Scientist: The target is the UPF0235 protein E3J82_03340 from a Thorarchaeota archaeon: MCPTYMSKMVVEDTADGVLLRVVVKPKSRTRTFIAEIGVESVNLNLRAPAREGKANAELLKRVAKLLKLSTADVVLVSGSKSRDKTLLIRGVMADRVLGALQAVKNNK

The starting antibody Fv, numbered sequentially along each chain, is: VH: EVKLVESGGGLVKPGGSLKLSCAASGFTFSDSRMSWIRQTPEKRLEWVATIYGGDGNIYYPDSVKGRFTISKDNARNTLYLQMSSLRSGDTALYYCTRYTGGPEYGLVWGQGTTVTVSS VL: DVLMTQTPLSLPVSLGDQASISCRSSQSLRYYNNVTFLEWYLQKPGQSPKLLIYKVSNRASGVPDRFSGSGSGTDFTLKISRVEAEDLGVYYCFQDSVKSQTFGSGTKLEIK

In silico complex, binder last:
């Protein structure tokens, strides 16, 4: 029986970068960016409304800032009109992405 | 205003070493993806090194791997290219570049600094 | 490494002509979910290159609409509908991948 790590379902290394699965909640009143690191996705709270791409822009900006990357290297590749989104992150590996998410969630 | 100013170019003999610098301002330096790109006398543009933001990955083409080292000094907002074992084929105008998302989506270039490798 | 083959190398035109420049990659530039980081740059004499087109077909800020980009996979085209004097210089296509950045050989747009 092969062990399954929860991190491998949330993040995945590919030849083109790291895939990160997220579920977003727009217009959130909470200050907490990372609500939960789940089995298949990370639940994220966004302040912006889900219209005119404002929530998407906030998502990319906040993920890039959390990872200390250029916004050009955090790309929305799926789910532009959905709460369920996939990001492509370039220039880092999956273990660093997961570690950064865990550090932010644990330390606020 | 984004500003990239390269320095440290000059004449060097084959087998020699040189360190290029790029003074940067007008953006968040530590988060930026930056590259060195050179333009040969034949006007070809050749990528030579990339460093991703934060403590992100560093990449080189095979032609310079093991000879060139890219690095950043975040305290000084300065990008470096340490070159060693230089060859005549390394003669070029070396550009410091930053890759950004809109409205200046893509590469933003400095003026370049010239490296000449000659006996 | 990804090779970028650009044609023609020299493109003489009269002002007001249409111009078309081709760029071909040695492998598909369709990354995850068909994302393609393919760009076009113009270098005027004595200047650094400037972005014209990003992600195949999007004009950079301030670029006139006479410039258009198209293509997919391995074949890409830059078109100028009416060449003006300010358009003269060397055009480069560029691909941006995680592990490499590759330019075409350049196309010099010049007056006949």
């Amino acid at each position: 029986m092969c062990p399954t790590y929860m991190s491998k379902m949330v993040v995945e290394d590919t030849a083109d970068g790291v895939l990160l699965r997220v579920v977003v909640k727009p217009k959130s009143r909470t200050r907490t960016f990372i609500a939960e690191i789940g089995v298949e996705s990370v639940n994220l709270n966004l302040r912006a409304p889900a219209r005119e791409g404002k929530a998407n822009a906030e998502l990319l900006k906040r993920v890039a800032k959390l990872l200390k990357l250029s916004t050009a290297d955090v790309v929305l590749v799926s789910g532009s009109k959905s709460r369920d989104k996939t990001l492509l992150i370039r220039g880092v590996m999956a273990d660093r992405v997961l570690g950064a998410l865990q550090a932010v969630k644990n330390n606020k | 205003e984004v500003k990239l100013v390269e320095s440290g170019g000059g004449l060097v003999k084959p087998g020699g070493s040189l360190k290029l610098s790029c003074a940067a301002s007008g953006f968040t330096f530590s988060d930026s993806r930056m590259s060195w790109i050179r333009q040969t006398p034949e006007k070809r543009l050749e990528w030579v090194a990339t460093i991703y933001g934060g403590d992100g990955n560093i990449y080189y083409p095979d032609s310079v791997k093991g000879r060139f080292t890219i690095s950043k000094d975040n305290a000084r907002n300065t990008l470096y290219l340490q070159m060693s074992s230089l060859r005549s084929g390394d003669t070029a105008l070396y550009y410091c570049t930053r890759y950004t998302g809109g409205p200046e989506y893509g590469l933003v270039w400095g003026q370049g600094t010239t490296v000449t490798v000659s006996s | 490494d990804v090779l970028m083959t650009q044609t023609p190398l020299s493109l003489p035109v009269s002002l007001g002509d249409q111009a078309s420049i081709s760029c071909r990659s040695s492998q598909s530039l369709r990354y995850y979910n068909n994302v393609t980081f393919l760009e076009w740059y113009l270098q005027k004499p004595g200047q650094s290159p400037k972005l014209l087109i990003y992600k195949v077909s999007n004009r950079a800020s301030g670029v006139p609409d006479r410039f258009s980009g198209s293509g997919s996979g391995t074949d890409f085209t830059l078109k100028i509908s009416r060449v003006e004097a300010e358009d003269l210089g060397v055009y480069y296509c560029f691909q941006d991948s995680v592990k490499s950045q590759t330019f075409g050989s350049g196309t010099k747009l010049e007056i006949k």

All structures and outcomes here are computed predictions, untested by experiment.

In the first trial, would heavy-chain T100Y with light-chain Y32W give me a better binder?

Colleague: No, it is predicted to be a far worse binder, so the starting design remains the running best. Light-chain Y32 rests against target L19 and V77, and its backbone hydrogen-bonds to D16, while heavy-chain T100 only grazes target A72. The variant has no reliable placement. The larger rings may crowd the interface, but either could be responsible.

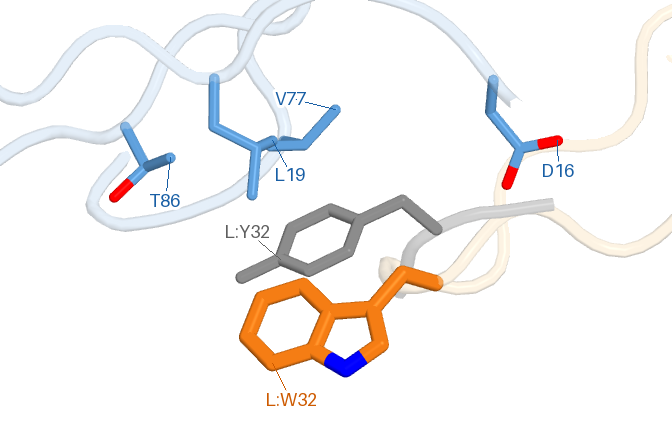
Light-chain Y32W is laid onto the earlier pose, with the old side chain gray, the new one orange, and target D16, L19, V77 and T86 blue. The close-ups each come from a single predicted structure, whose polar contacts are dashed; the text counts only contacts that most of the models share.

Scientist: How do heavy-chain Y52K and light-chain V35Y affect the bound state?

Colleague: Its predicted stability is about the same, so neither is kept. Heavy-chain Y52 lies against target D73, R90 and G91; lysine gives that up and brings a positive charge near target R96. Light-chain V35 only brushes target V77, whereas tyrosine contacts V75 and V77 and hydrogen-bonds to the L76 backbone. The pose shifts, trading other contacts too, so gains and losses may cancel.

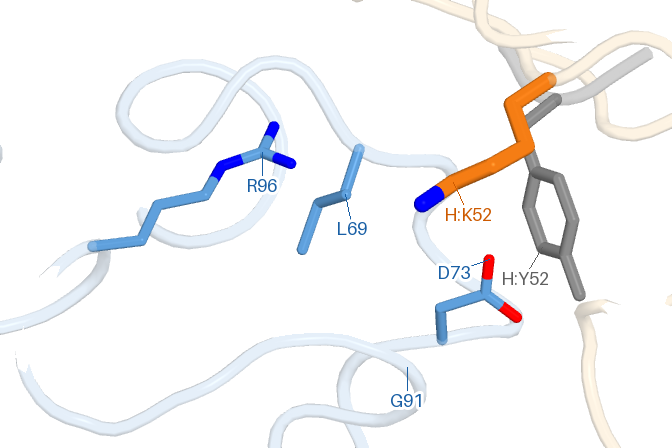
Heavy-chain Y52K appears with target L69, D73, G91 and R96, the old binder laid onto the new pose.

Scientist: Does binding rise after light-chain Y31K and S97P?

Colleague: Yes, predicted binding rises, and both mutations enter the running best. Light-chain K31 keeps tyrosine's contact with target D16 and adds a salt bridge to that acidic loop residue. Proline, like the serine before it, hardly reaches target R90. Light-chain N33 loses a hydrogen bond to the target V77 backbone. The charge pair is a plausible source of the gain, though proline could also help by stiffening its loop.

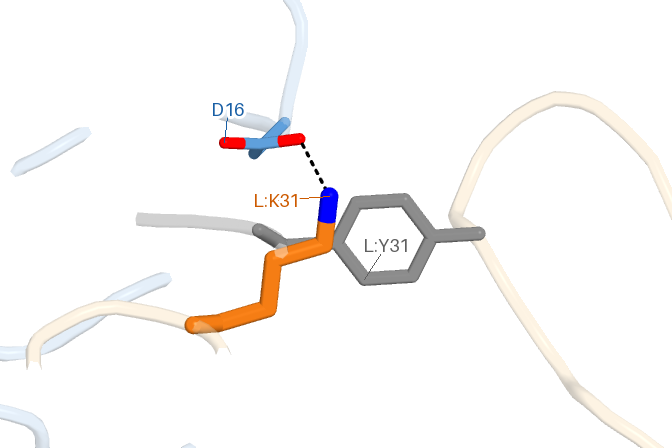
Light-chain Y31K is shown beside target D16.

Scientist: Would ordering heavy-chain D31S and N57A with light-chain V35I improve on what I have now?

Colleague: No, expect a worse binder, so the running best stands. Heavy-chain S31 keeps the backbone hydrogen bond with target S70 but leans on L69 instead of K68. Light-chain position 35 moves its contact from target V75 to V77. Heavy-chain A57 loses asparagine's packing and backbone hydrogen bond with target G91. That loss may outweigh gains elsewhere, including a salt bridge from heavy-chain D55 to target R96, but no mutation is isolated.

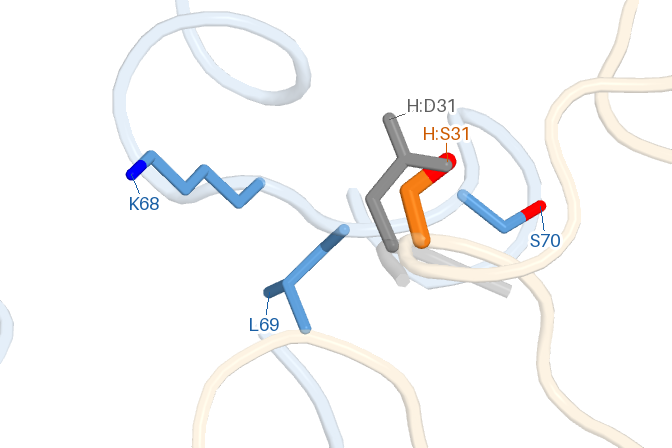
Heavy-chain D31S is shown with target K68, L69 and S70.

Scientist: What does heavy-chain R33G do to the bound state?

Colleague: It is strongly destabilised in the prediction, and arginine stays. Heavy-chain R33 lies against target D73 and forms a salt bridge with it, despite the like charge of target R90 nearby. Glycine removes the side chain, and no dependable pose remains. This suggests the charge pair is an anchor, although added backbone flexibility could also hurt.

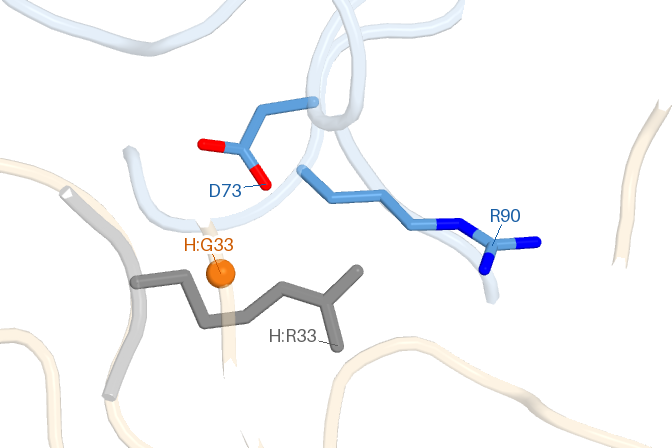
Heavy-chain R33G is shown with target D73 and R90.

Scientist: Does binding rise with heavy-chain N57Y and Y99E plus light-chain V98R?

Colleague: No, modelled binding falls sharply, and none is kept. Beforehand, heavy-chain N57 holds target G91, heavy-chain Y99 meets target A72, and light-chain V98 sits against target D16 and R90. Afterwards the placement is uncertain. Glutamate near target D73 or arginine near target R90 could be repelled, and tyrosine may not fit, but these are inferences.

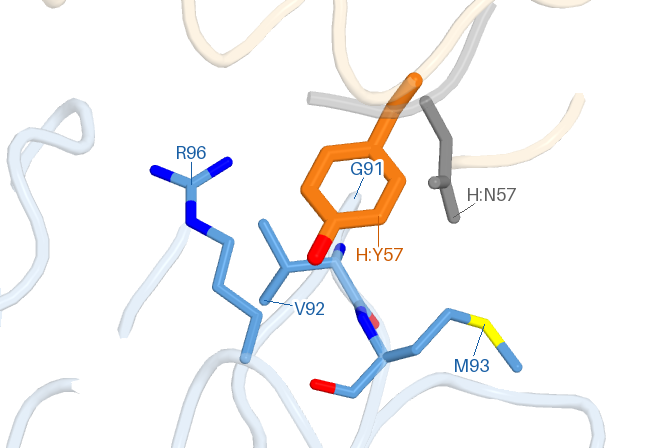
Heavy-chain N57Y is overlaid on the earlier pose beside target G91, V92, M93 and R96.

Scientist: Would heavy-chain Y99F alone give me a better binder?

Colleague: No, a worse one is predicted, so tyrosine stays. Both rings in this CDR-H3 position touch target A72, and the contacts don't explain the drop. The chemical difference is the hydroxyl, so perhaps the site disfavours a wholly nonpolar side chain.

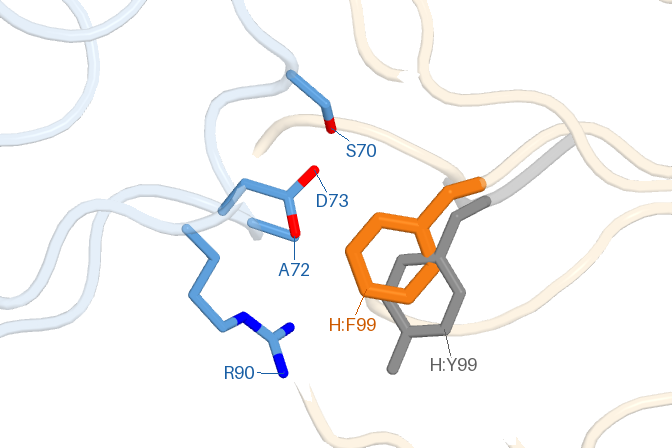
Heavy-chain Y99F is shown with target S70, A72, D73 and R90.

Scientist: How would you characterise the impact of heavy-chain G53A and Y99Q?

Colleague: The modelled bound state is destabilised, and both are dropped. Heavy-chain G53 skims target K68, L69 and R96, while alanine settles against L69. Glutamine preserves the contact with target A72. However, heavy-chain G54 loses its backbone hydrogen bond with target K68. The added methyl may disturb CDR-H2, though glutamine could share the blame.

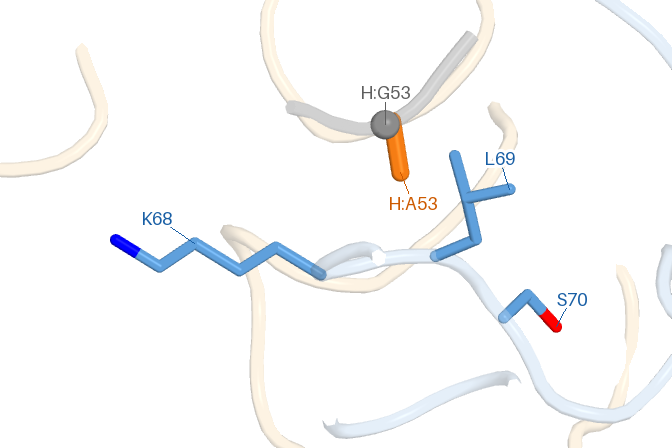
Heavy-chain G53A is shown with target K68, L69 and S70.

Scientist: Is there a rise in binding after heavy-chain G101S and light-chain D96Q?

Colleague: No, it is predicted to fall steeply, leaving the running best unchanged. Light-chain D96 holds target R90 through a salt bridge and a backbone hydrogen bond, while heavy-chain G101 lightly brushes target S70, T71 and A72. The variant finds no convincing pose. Neutral glutamine cannot make that salt bridge, a likely cost, but serine may also alter CDR-H3.

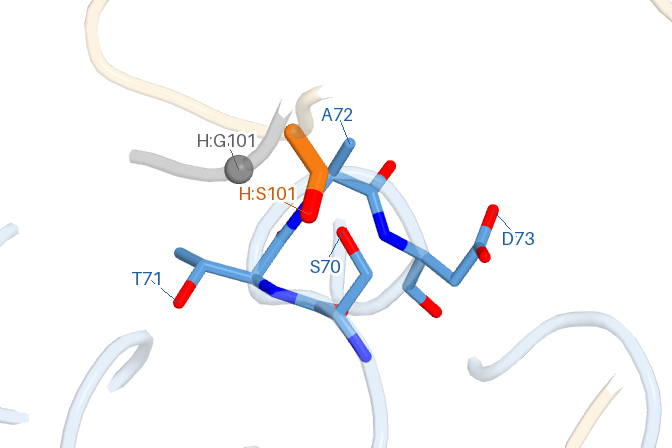
Heavy-chain G101S is overlaid on the earlier pose beside target S70, T71, A72 and D73.

Scientist: Would ordering heavy-chain G56F get me a better binder?

Colleague: No, the prediction is a much worse binder, so glycine stays. It makes only glancing contact with target G91, V92 and R96, and with phenylalanine the antibody cannot be placed reliably. Sparse contact need not mean spare room: this loop may need glycine's small size or its unusual backbone angles.

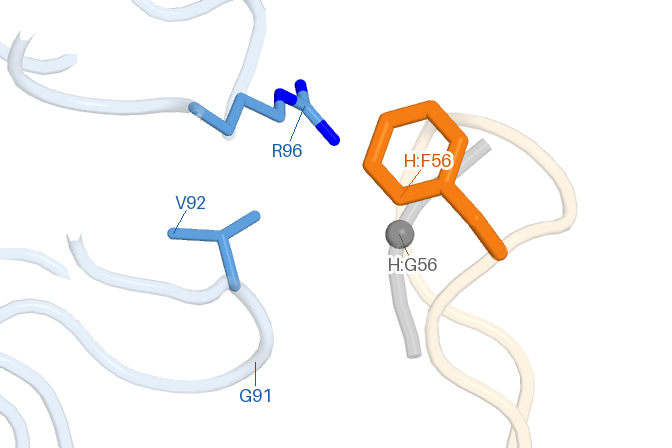
Heavy-chain G56F is overlaid on the earlier pose beside target G91, V92 and R96.

Scientist: How does the bound state respond to heavy-chain N57Y and Y105L?

Colleague: It is predicted to be greatly destabilised, and neither is carried forward. Heavy-chain N57 has its backbone hydrogen bond and packing with target G91, and heavy-chain Y105 rests on target A72. The variant's pose is too uncertain to assign contacts. Both trials containing N57Y fare badly, which casts suspicion on a ring there without isolating it.

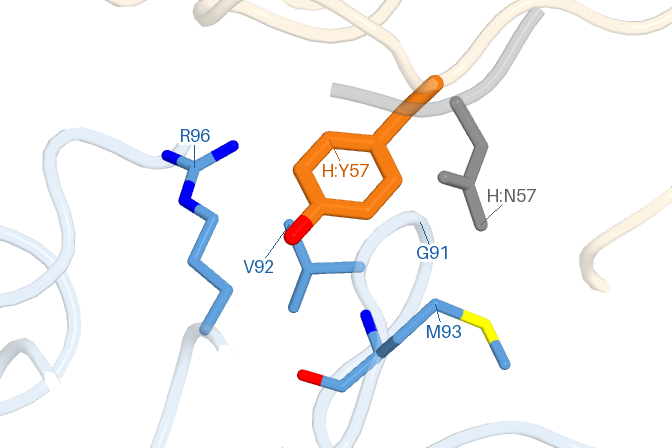
Heavy-chain N57Y is laid onto the earlier pose with target G91, V92, M93 and R96.

Scientist: Does binding rise after light-chain N34Y?

Colleague: No, computed binding stays roughly flat, and asparagine is retained. Light-chain N34 touches target V77 and hydrogen-bonds to its backbone. Tyrosine gives up that bond to spread across target D16, L19, V77 and L88. Meanwhile light-chain K31 loses its packing and salt bridge with target D16, and light-chain Y32 leaves target L19. The new ring seems to gain at its neighbours' expense.

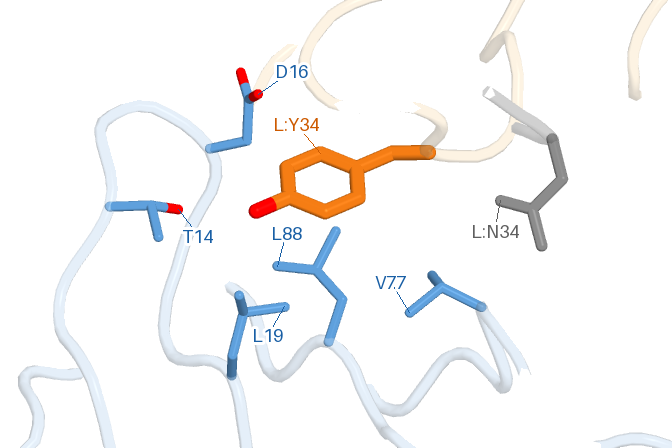
Light-chain N34Y appears with target T14, D16, L19, V77 and L88, the old binder laid onto the new pose.

Scientist: Would light-chain K31N and K99F make a better binder?

Colleague: No, a far worse one is expected, so both lysines stay. Light-chain K31 pairs with target D16, while light-chain K99 scarcely reaches target A15. No trustworthy pose emerges after the change. Losing the salt bridge is a reasonable explanation, but the phenylalanine may carry its own cost.

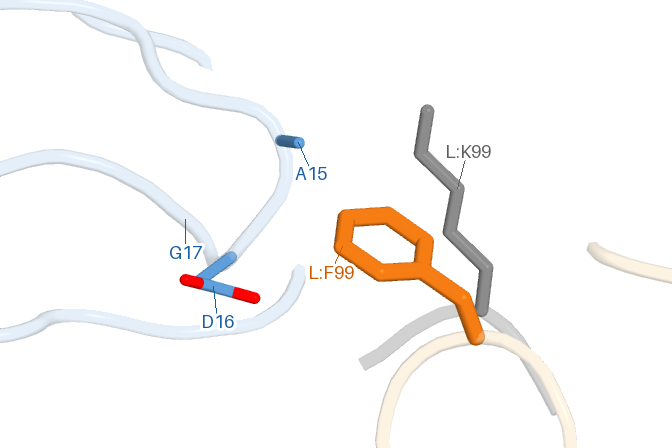
Light-chain K99F is overlaid on the earlier pose beside target A15, D16 and G17.

Scientist: What is the impact of light-chain V98T on the bound state?

Colleague: It is stabilised in the prediction, and the mutation joins the running best. Threonine is about valine's size and keeps the contacts with target D16 and R90, while its hydroxyl hydrogen-bonds to the D16 backbone. Light-chain K99 also gains a hydrogen bond to the target A15 backbone. These bonds appear to outweigh the packing lost between light-chain Y32 and target L19, and between light-chain F37 and target V75.

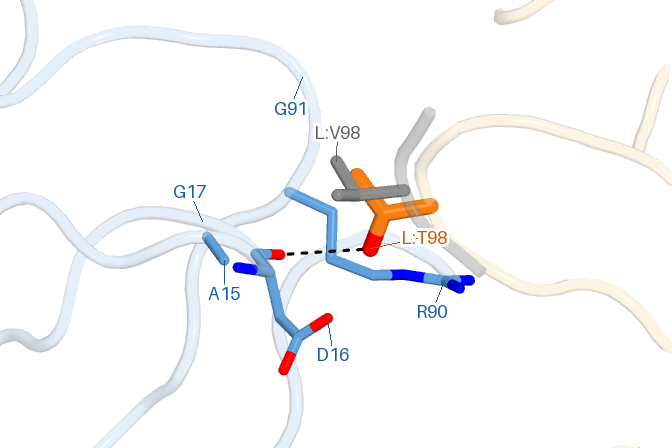
Light-chain V98T is shown with target A15, D16, G17, R90 and G91.

Scientist: Does binding go up with heavy-chain D31S and light-chain Q101S?

Colleague: No, predicted binding drops a long way, and neither is kept. Heavy-chain D31 touches target K68 and shares a backbone hydrogen bond with S70; serine here makes no lasting contact. The pose shifts, and hydrogen bonds from heavy-chain G54 and light-chain K99 disappear. Light-chain position 101 has no consistent target contact either way, but it may act indirectly, since D31S keeps its backbone bond in the earlier combination.

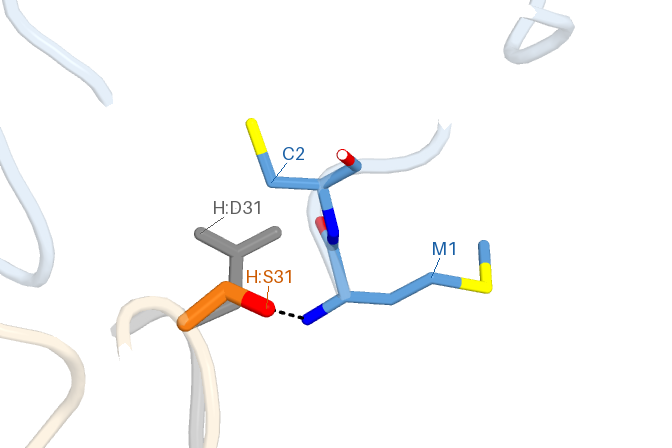
Heavy-chain D31S appears with target M1 and C2, the old binder laid onto the new pose.

Scientist: Would ordering heavy-chain G54N, Y99R and L107M give me a better binder?

Colleague: Yes, a better one is predicted, and it becomes the running best. Heavy-chain N54 keeps glycine's backbone hydrogen bonds to target K68 and R96 and adds packing against K68. Heavy-chain R99 meets target A72 as tyrosine does, and heavy-chain position 107 still makes no persistent contact.

Elsewhere, light-chain Y32 gains a hydrogen bond to target T14 and regains L19, and light-chain N34 bonds to the target V77 backbone. Heavy-chain R33 loses packing with target D73 but keeps the salt bridge, and light-chain K99 loses its bond to target A15. No single mutation can take the credit.

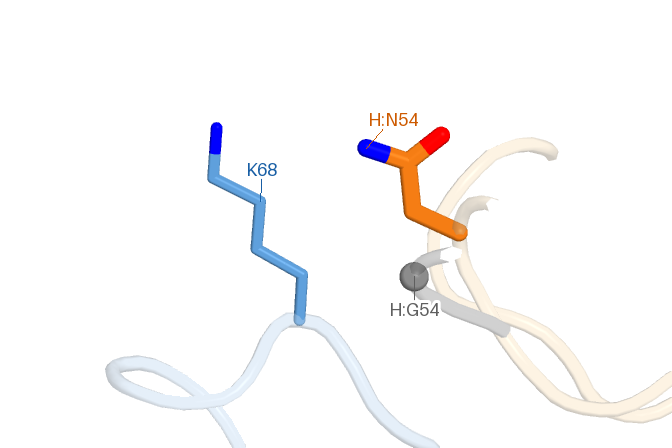
Heavy-chain G54N is shown beside target K68.

Scientist: How does light-chain F37Y affect the bound state?

Colleague: The computed bound state is heavily destabilised, so phenylalanine stays. Light-chain F37 nestles against target V75 and R90. With tyrosine the antibody adopts a different pose, where that residue contacts target T14, A15 and D16 and hydrogen-bonds to D16. The original site may have no room or partner for a hydroxyl.

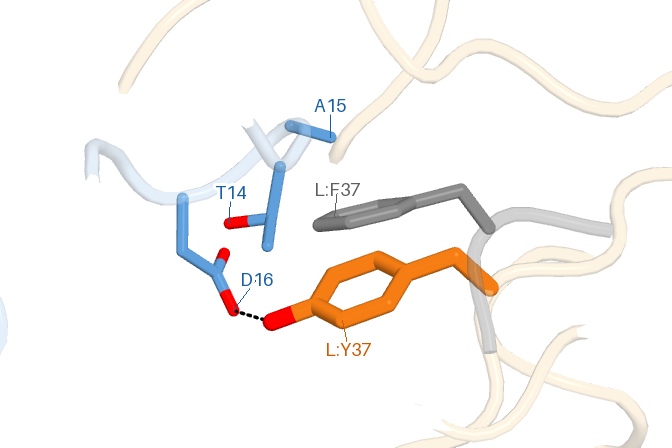
Light-chain F37Y appears with target T14, A15 and D16, the old binder laid onto the new pose.

Scientist: Which design is best overall?

Colleague: The one carrying heavy-chain G54N, Y99R and L107M with light-chain Y31K, S97P and V98T. It is predicted to bind far better than the start, with a confidently modelled interface. Its sequence is: VH: EVKLVESGGGLVKPGGSLKLSCAASGFTFSDSRMSWIRQTPEKRLEWVATIYGNDGNIYYPDSVKGRFTISKDNARNTLYLQMSSLRSGDTALYYCTRRTGGPEYGMVWGQGTTVTVSS VL: DVLMTQTPLSLPVSLGDQASISCRSSQSLRKYNNVTFLEWYLQKPGQSPKLLIYKVSNRASGVPDRFSGSGSGTDFTLKISRVEAEDLGVYYCFQDPTKSQTFGSGTKLEIK

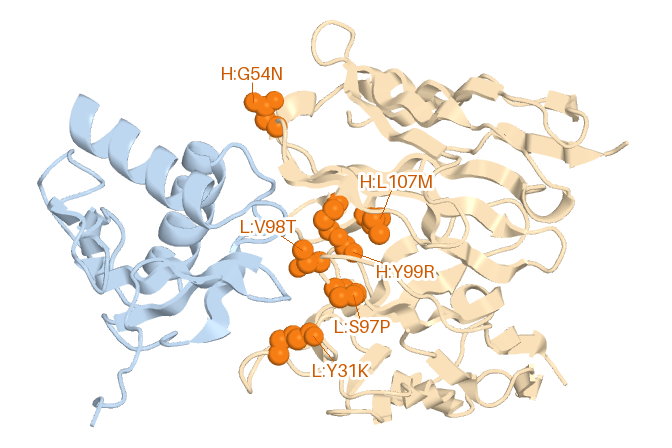
The whole final complex shows the target in pale blue and the binder in pale orange, with side chains that differ from the start as orange spheres.

Scientist: What does this target want from a binder?

Colleague: The predictions favour complementary charges on its loops: heavy-chain R33 for target D73, light-chain K31 for target D16, and light-chain D96 for target R90, although only R33 is changed in isolation. Its hydrophobic strand residues are covered by aromatic rings, with light-chain Y32 on target L19, V77 and L88, and light-chain F37 on target V75.

They also favour small polar residues along the target's backbone: light-chain T98 at target D16, heavy-chain N54 at target K68, and heavy-chain N57 at target G91. Heavy-chain position 99, beside target A72, seems to suit a long side chain with a hydrogen-bond donor at its tip, such as arginine or tyrosine.

The predictions argue against removing those salt bridges, putting a bulky ring at heavy-chain 56 and possibly 57, or adding a hydroxyl to light-chain F37. Extra contacts bring no predicted benefit when they merely displace those a neighbour already makes.